The target is a protein adenylyltransferase from Methanobrevibacter.

Target sequence: MSSNSNEILKYVLSNENQDLSIRNIAHQLNKDYKNIYNLIKKLSKENIIKIEKIGNSNIIKPLKNPNPYFFQAEYSRREDILKNSKIKNIFNLLSKFYFPRIVLLFGSYGKNIYNKHSDIDLMIISEEKYHENIDRKIKILPYDIHPVFLDFEEFKQSATKKEFNVVNEAIKQNIILNGIEDYYQLIKNIDK

Starting nanobody, numbered sequentially: QVQLQESGGGLVQAGGSLRLSCTYSGQISDVLAFGWFRQAPGKERETVATIKRRSGFTQYADAVKGRFTISRDNAKDTVYLEMNSLKPEDTAVYYCASGIISYNPNYYSNWGQGTQVTVSS

Structure prediction before any mutation:
Amino acid sequence: MSSNSNEILKYVLSNENQDLSIRNIAHQLNKDYKNIYNLIKKLSKENIIKIEKIGNSNIIKPLKNPNPYFFQAEYSRREDILKNSKIKNIFNLLSKFYFPRIVLLFGSYGKNIYNKHSDIDLMIISEEKYHENIDRKIKILPYDIHPVFLDFEEFKQSATKKEFNVVNEAIKQNIILNGIEDYYQLIKNIDK
Amino acid sequence: QVQLQESGGGLVQAGGSLRLSCTYSGQISDVLAFGWFRQAPGKERETVATIKRRSGFTQYADAVKGRFTISRDNAKDTVYLEMNSLKPEDTAVYYCASGIISYNPNYYSNWGQGTQVTVSS
Repeated sequence: MSSNSNEILKYVLSNENQDLSIRNIAHQLNKDYKNIYNLIKKLSKENIIKIEKIGNSNIIKPLKNPNPYFFQAEYSRREDILKNSKIKNIFNLLSKFYFPRIVLLFGSYGKNIYNKHSDIDLMIISEEKYHENIDRKIKILPYDIHPVFLDFEEFKQSATKKEFNVVNEAIKQNIILNGIEDYYQLIKNIDK
Repeated sequence: QVQLQESGGGLVQAGGSLRLSCTYSGQISDVLAFGWFRQAPGKERETVATIKRRSGFTQYADAVKGRFTISRDNAKDTVYLEMNSLKPEDTAVYYCASGIISYNPNYYSNWGQGTQVTVSS
């Protein structure tokens, strides 16, 4: 995958809550419109994105199937947020565990609208028997962290509900700290 | 769509015990957890104990660990809070709540009206 394709996917994944046109993407990335157009068409042909008509506009949506293109873009998004020392310390702490887990940043951090006073919202998806130990370790950190603990079944059950809930919020806008490939497998069959 | 009703509050001397009950009705299929919360005058509502509906996994605030027990009786559609070794600091209005997520009061969507617990020294 080209570095320009990765940049497009990184931007699209970071702005899923907005209706993004090719012109928006080209402007924000400071790239030539025709070059972005050609890359978008290629990504669409490869089933990475779709072009969806909403009203009078053609809007770019990521398909978010389990695919190396998305994984590479998600790793890049994680690298950016790990420049924040609070998030880096949380990531290092959580990386010492040896069991399967998915950790999502959501809320202001997931939306990339945080400031120095923002709470840190984490969704932690793992087998339930590990939740108390994770909670205890997180509480040692001197940050205002609001963890939400779910097992994989509870996540899936809440993700399929129509009413607004914290799981649906986290799915709409997040940064994946742990379990990028596992997260994509988990959401593969969830309608968005 | 889930209705909750607390009972069992009252006045008790320090060192005493109380058992709070929370009877629930309505559609609980969407409920992931029940919890007991409390609010003392001039303070924010805080978590006391939570129980996950399906697994029965429990969590307790540090201040009540070893003294309080949350439990659920499916046959009676009731969540209990058994409070032992009560202290004056436990004086508060106690609320039962249900929600999708267990650890933050803001993620609980259905609340009872509350029951007063007063612990005299």

All structures and outcomes here come from computational prediction, and none is confirmed by experiment.

## Variant 1

With the CDR3 edits I101R and Y103M, predicted binding is weaker than for the starting design. Originally, I101 grazes target V148 and L150, and Y103 grazes target P147. The variant has no reliable pose, so its contacts cannot explain the loss.

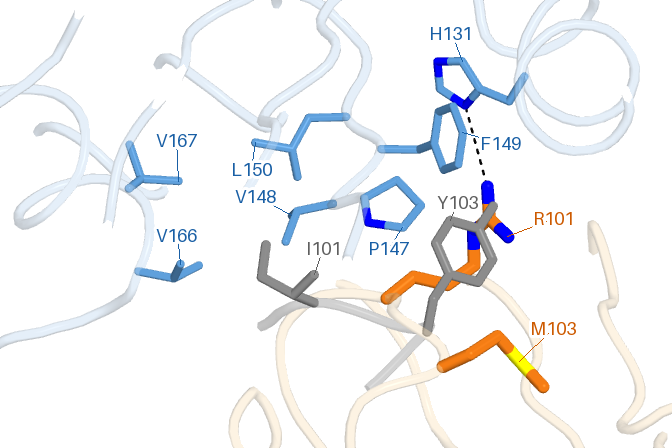
I101R and Y103M near target P147, V148 and L150, with old side chains gray, new ones orange and target residues blue. Each close-up shows one of several predicted models, with close polar atoms joined by dashes; a bond that most other predictions lack is treated as absent in the text.

## Variant 2

I101Y and Y107W lower predicted affinity. Both enlarge CDR3 side chains, including Y107, which rests against target V166. Crowding is plausible, but the model cannot place this variant with confidence.

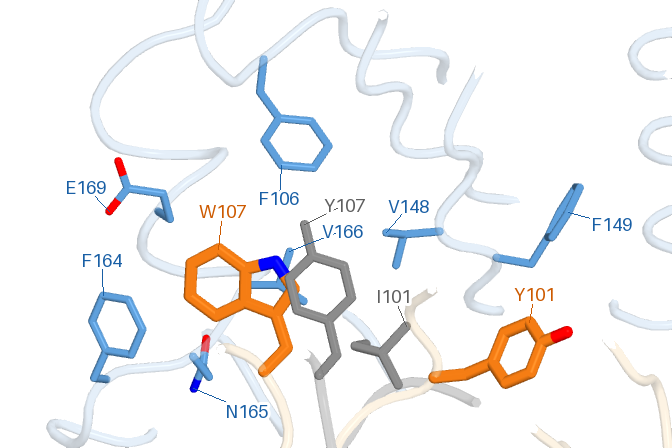
Y107W and I101Y near target V148, F149 and V166.

## Variant 3

The combination of F57Y, Y103V and Y107L is inferior by the score. It adds a hydroxyl to CDR2 residue F57, which lies against target E128, and removes the CDR3 rings near target P147 and V166. No dependable pose emerges to distinguish these effects.

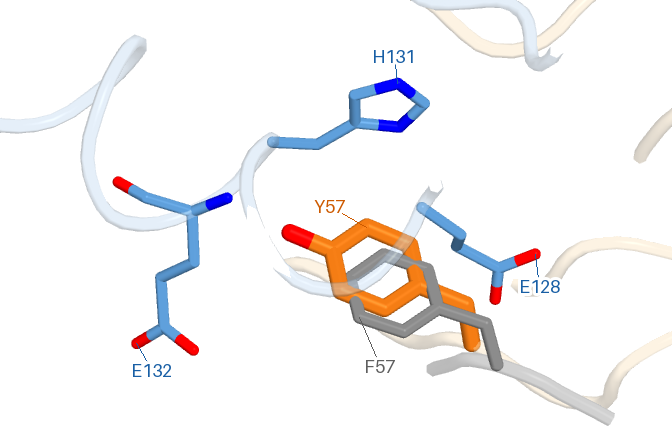
F57Y near target E128, H131 and E132.

## Variant 4

Carrying S55Y and Q59K in CDR2, this variant is expected to be a weaker binder. S55 hydrogen-bonds to target E128, an arrangement that a much longer tyrosine may not preserve. Lysine could in principle suit target D135, which Q59 brushes, but the new pose is too uncertain to tell.

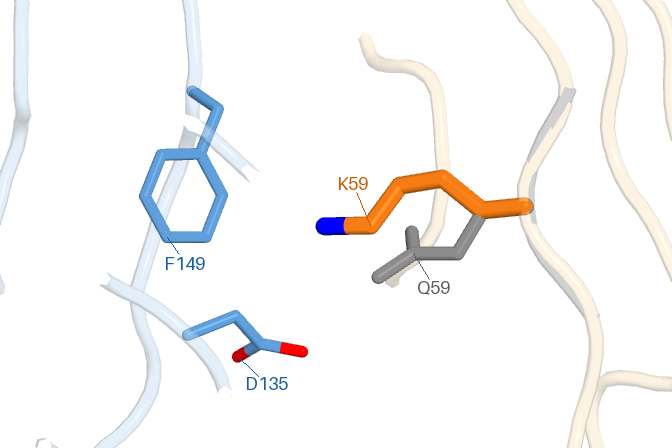
Q59K near target D135 and F149, with the variant laid onto the earlier design's pose.

## Variant 5

L32I, R54K and N104K raise predicted affinity. In CDR3, N104 has no consistent partner, whereas K104 forms a salt bridge with target D121. In CDR1, I32 retains the contact with target E154 and adds hydrophobic packing against L150. Neither residue at CDR2 position 54 makes a steady contact in this comparison, and binder Y107 gains target N165. The charge pair and added packing are plausible contributors. All three edits carry forward into the running best.

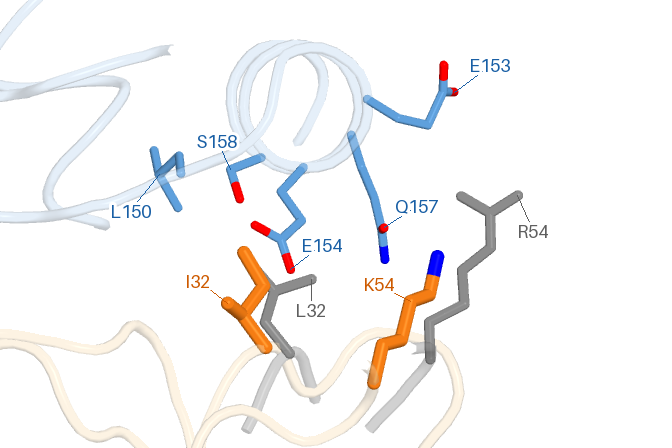
L32I and R54K near target L150, E153 and E154.

## Variant 6

Predicted affinity falls with S29Q and I100V. In the running best, I100 lies against target S158, N165 and V166, but the shorter valine keeps only N165, suggesting that this site rewards reach. Binder position 29 only skims target Q157 either way. Binder K52 also loses a salt bridge to target E128.

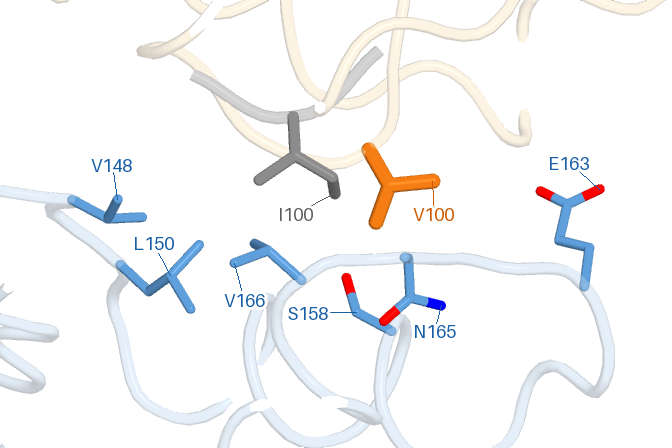
I100V near target S158, N165 and V166.

## Variant 7

I100K, Y103S and Y107M make predicted binding much weaker, and no reliable pose remains. All three original residues pack against the target: I100 at S158, N165 and V166, Y103 at H146, and Y107 at F164, N165, V166 and E169. Introducing a charge while removing two rings may disrupt much of the CDR3 contact surface.

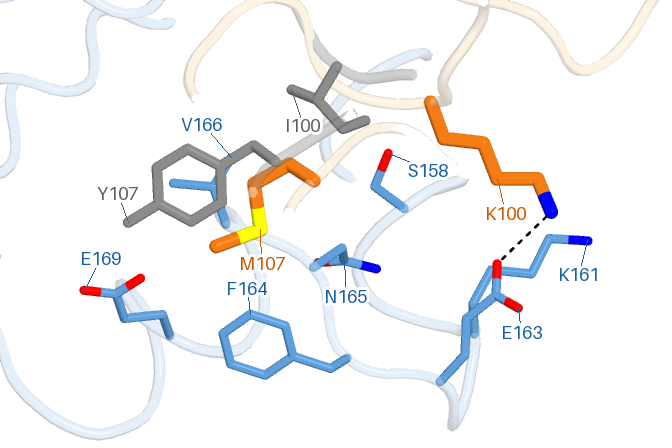
Y107M and I100K near target S158, F164, N165, V166 and E169.

## Variant 8

With K52N and F57K, the design is far inferior by the score. K52 forms salt bridges with target E128 and E154 and a hydrogen bond to the F149 backbone, while F57 covers target H131, E132, D135 and F149. Asparagine lacks the charge and length of the first, and lysine lacks the flat face of the second. These are likely costs, although the variant's pose is unresolved.

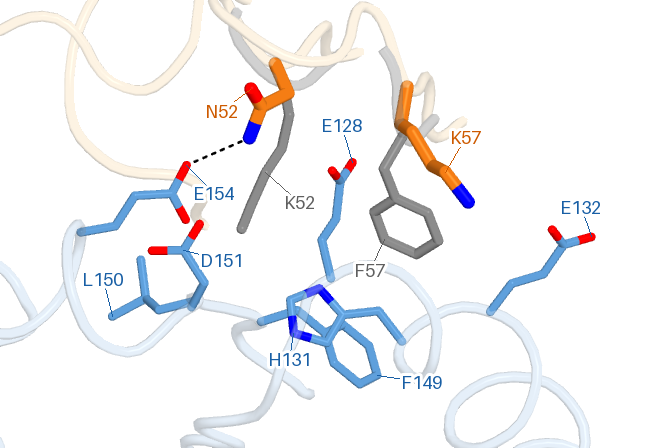
F57K and K52N near target E128, H131, E132, F149 and E154.

## Variant 9

Y103E and N106I cause a large fall in predicted affinity. Y103 rests on target H146, and N106 only grazes target F164. Glutamate brings negative charge toward a generally acidic surface and may be repelled, but there is no trustworthy pose to confirm this.

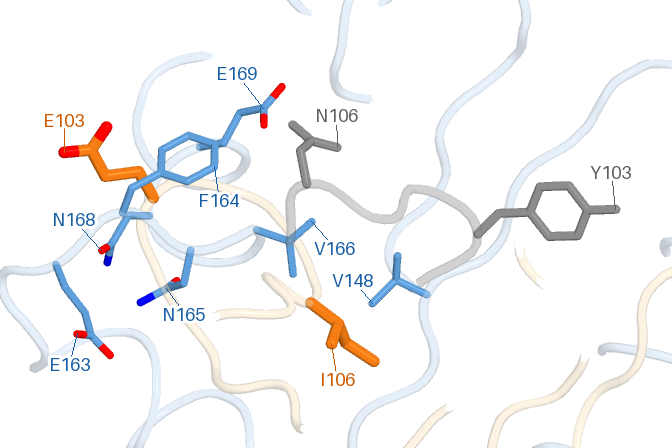
Y103E and N106I near target V148, F164 and E169, with the variant laid onto the earlier design's pose.

## Variant 10

Y103S with N106R gives weaker predicted binding. Packing against target H146 dwindles to light contact with H146 and P147, and R106 finds no steady partner to compensate. Binder S55 also stops packing against target E128. Like charges on binder K65 and target K139 move apart, evidently without offsetting the losses.

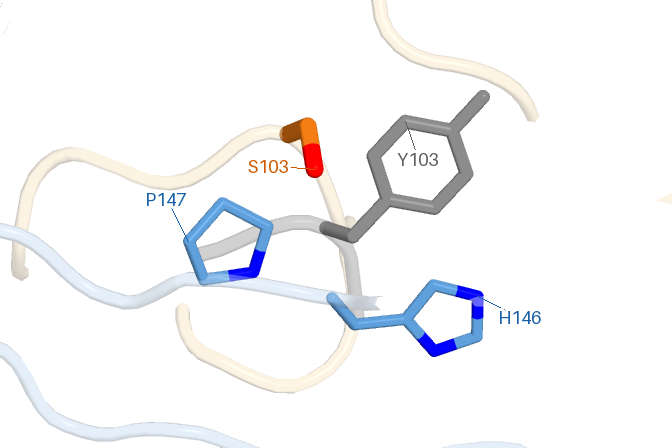
Y103S near target H146 and P147.

## Variant 11

The pair I101G and N106R is expected to make a stronger binder. Here R106 trades the slight contact of N106 with target F164 for a salt bridge to E169. I101 only brushes target V148 and F149, so glycine sacrifices little and lies near V166. Binder I100 gains target K161 and loses V166. Because N106R forms no such bridge in variant 10, its value appears to depend on the surrounding loop, which glycine may help to rearrange. Both edits join the running best.

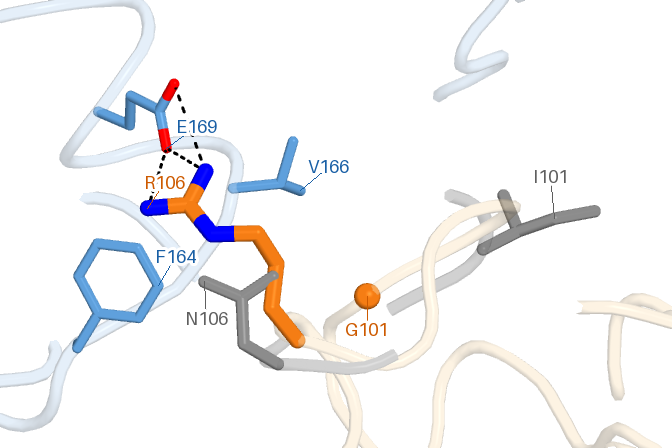
I101G and N106R near target F164, V166 and E169, with the old binder laid onto the new pose.

## Variant 12

Predicted affinity drops with K54R, I100T and Y107G. Glycine removes all of Y107's packing against target F164, N165, V166 and E169, plus its hydrogen bond to E169. T100 contacts only target V166, where isoleucine reaches S158, K161 and N165. Both lysine and arginine at binder position 54 pair with target D151, and binder R106 gains a bridge to target D121, so lost packing is the likelier cause.

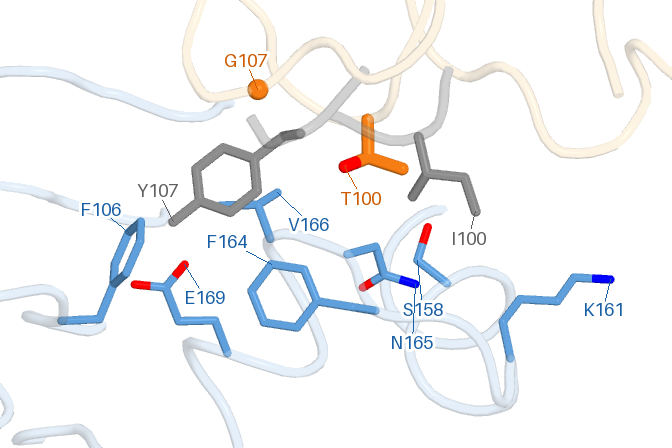
I100T and Y107G near target S158, F164, N165, V166 and E169.

## Variant 13

I100Y with Y103K is superior by the score. Y100 leaves target K161, keeps S158 and N165, adds the hydrophobic L150, V166 and V167, and hydrogen-bonds to S158. A ring with a polar tip seems well matched to this mixed surface. K103 retains only light contact with target H146, though its charge may suit the acidic surroundings.

Elsewhere, binder K54 gains a salt bridge to target E154 as binder K52 loses one, and Y107 gains packing on target F106 and a hydrogen bond to D121. Binder D30 loses its hydrogen bond to target Q157, and F57 leaves target F149. Both edits are retained, with their separate contributions unknown.

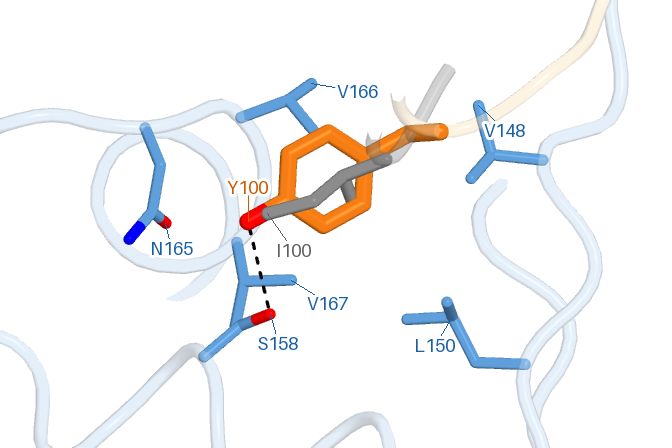
I100Y near target L150, S158, N165, V166 and V167, with the old binder laid onto the new pose.

## Variant 14

Predicted binding is stronger with S102G and S109D. The edited residues touch little: position 102 goes from skimming target H146, P147 and V148 to P147 alone, and D109 newly grazes target N165. Nearby, however, binder R106 gains a salt bridge to target D121, and Y107 packs against target H146 and hydrogen-bonds to its backbone. A second glycine may let CDR3 settle more closely.

The gain comes despite the loss of salt bridges from binder D30 and K52 to target K161 and E128, respectively, and of K54's packing on target E154. Both edits enter the running best.

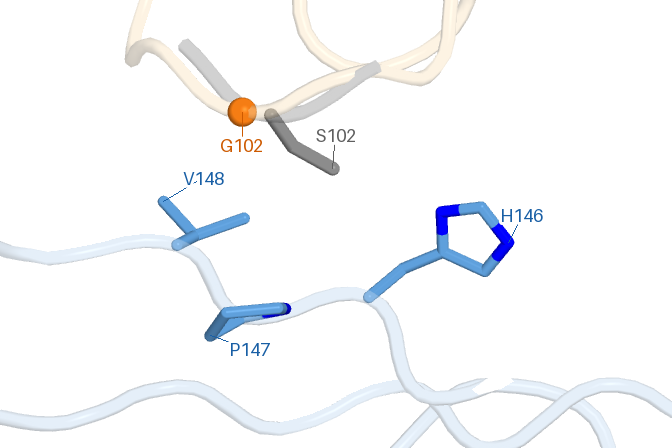
S102G near target H146, P147 and V148.

## Variant 15

With K104Y and Y107H, predicted affinity falls sharply. K104 forms salt bridges with target D119 and D121. Neutral Y104 cannot, although it packs against target H146 and P147 and hydrogen-bonds to the I145 backbone. H107 keeps only target V148, giving up F106, H146, V166 and both of the tyrosine's hydrogen bonds.

The pose shifts, breaking binder K54's bridges to target D151 and E154. Gains elsewhere, including salt bridges from binder D30 and K103 to target K161 and D135, respectively, apparently cannot compensate.

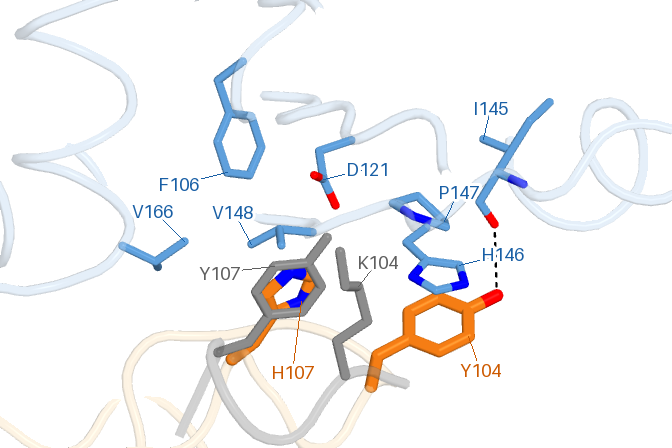
Y107H and K104Y near target F106, D121, H146, V148 and V166.

## Variant 16

D30P and I32N in CDR1 are expected to make a much weaker binder. The contacts explain little of so large a change: position 30 remains peripheral near target K161, and N32 still lies against target L150 and E154. Binder K54 exchanges its salt bridge with target E154 for packing alone. A polar amide may suit L150 poorly, and proline may constrain the loop.

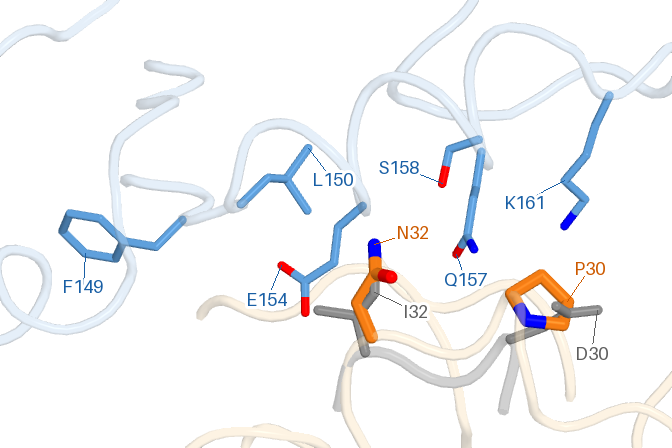
I32N and D30P near target L150, E154, Q157 and K161.

## What the predictions favor

Variant 14 is the best design overall, with a confidently modelled interface and far stronger predicted binding than the start. It carries L32I, R54K, I100Y, I101G, S102G, Y103K, N104K, N106R and S109D.

Final sequence: QVQLQESGGGLVQAGGSLRLSCTYSGQISDVIAFGWFRQAPGKERETVATIKRKSGFTQYADAVKGRFTISRDNAKDTVYLEMNSLKPEDTAVYYCASGYGGKKPRYYDNWGQGTQVTVSS

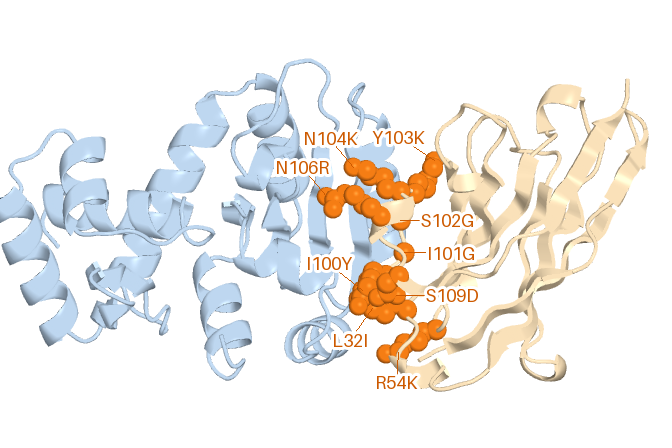
The final complex, with the target pale blue, the binder pale orange and side chains that differ from the start as orange spheres.

The predictions favor positive side chains facing the target's acidic groups: binder K104 at D119 and D121, R106 at D121 and E169, and K54 at D151 and E154. They also favor tyrosines on the hydrophobic surface around target V166, with binder Y100 covering N165 to V167, and Y107 covering F106, H146, V148 and V166 while hydrogen-bonding to D121 and the H146 backbone. Glycines at binder positions 101 and 102 may help these residues seat.

Outside CDR3, the preferred design keeps hydrophobic I32 on target L150 and aromatic F57 on target E132 and D135. Binder K52, S55 and Q59 supply hydrogen bonds to the target's F149 backbone, E128 and D135, respectively.

The predictions argue against replacing binder Y107, shrinking position 100, removing the charge at 52 or 104, and placing an acid at 103 or a polar residue at 32. Because every variant combines edits, these preferences remain inferences.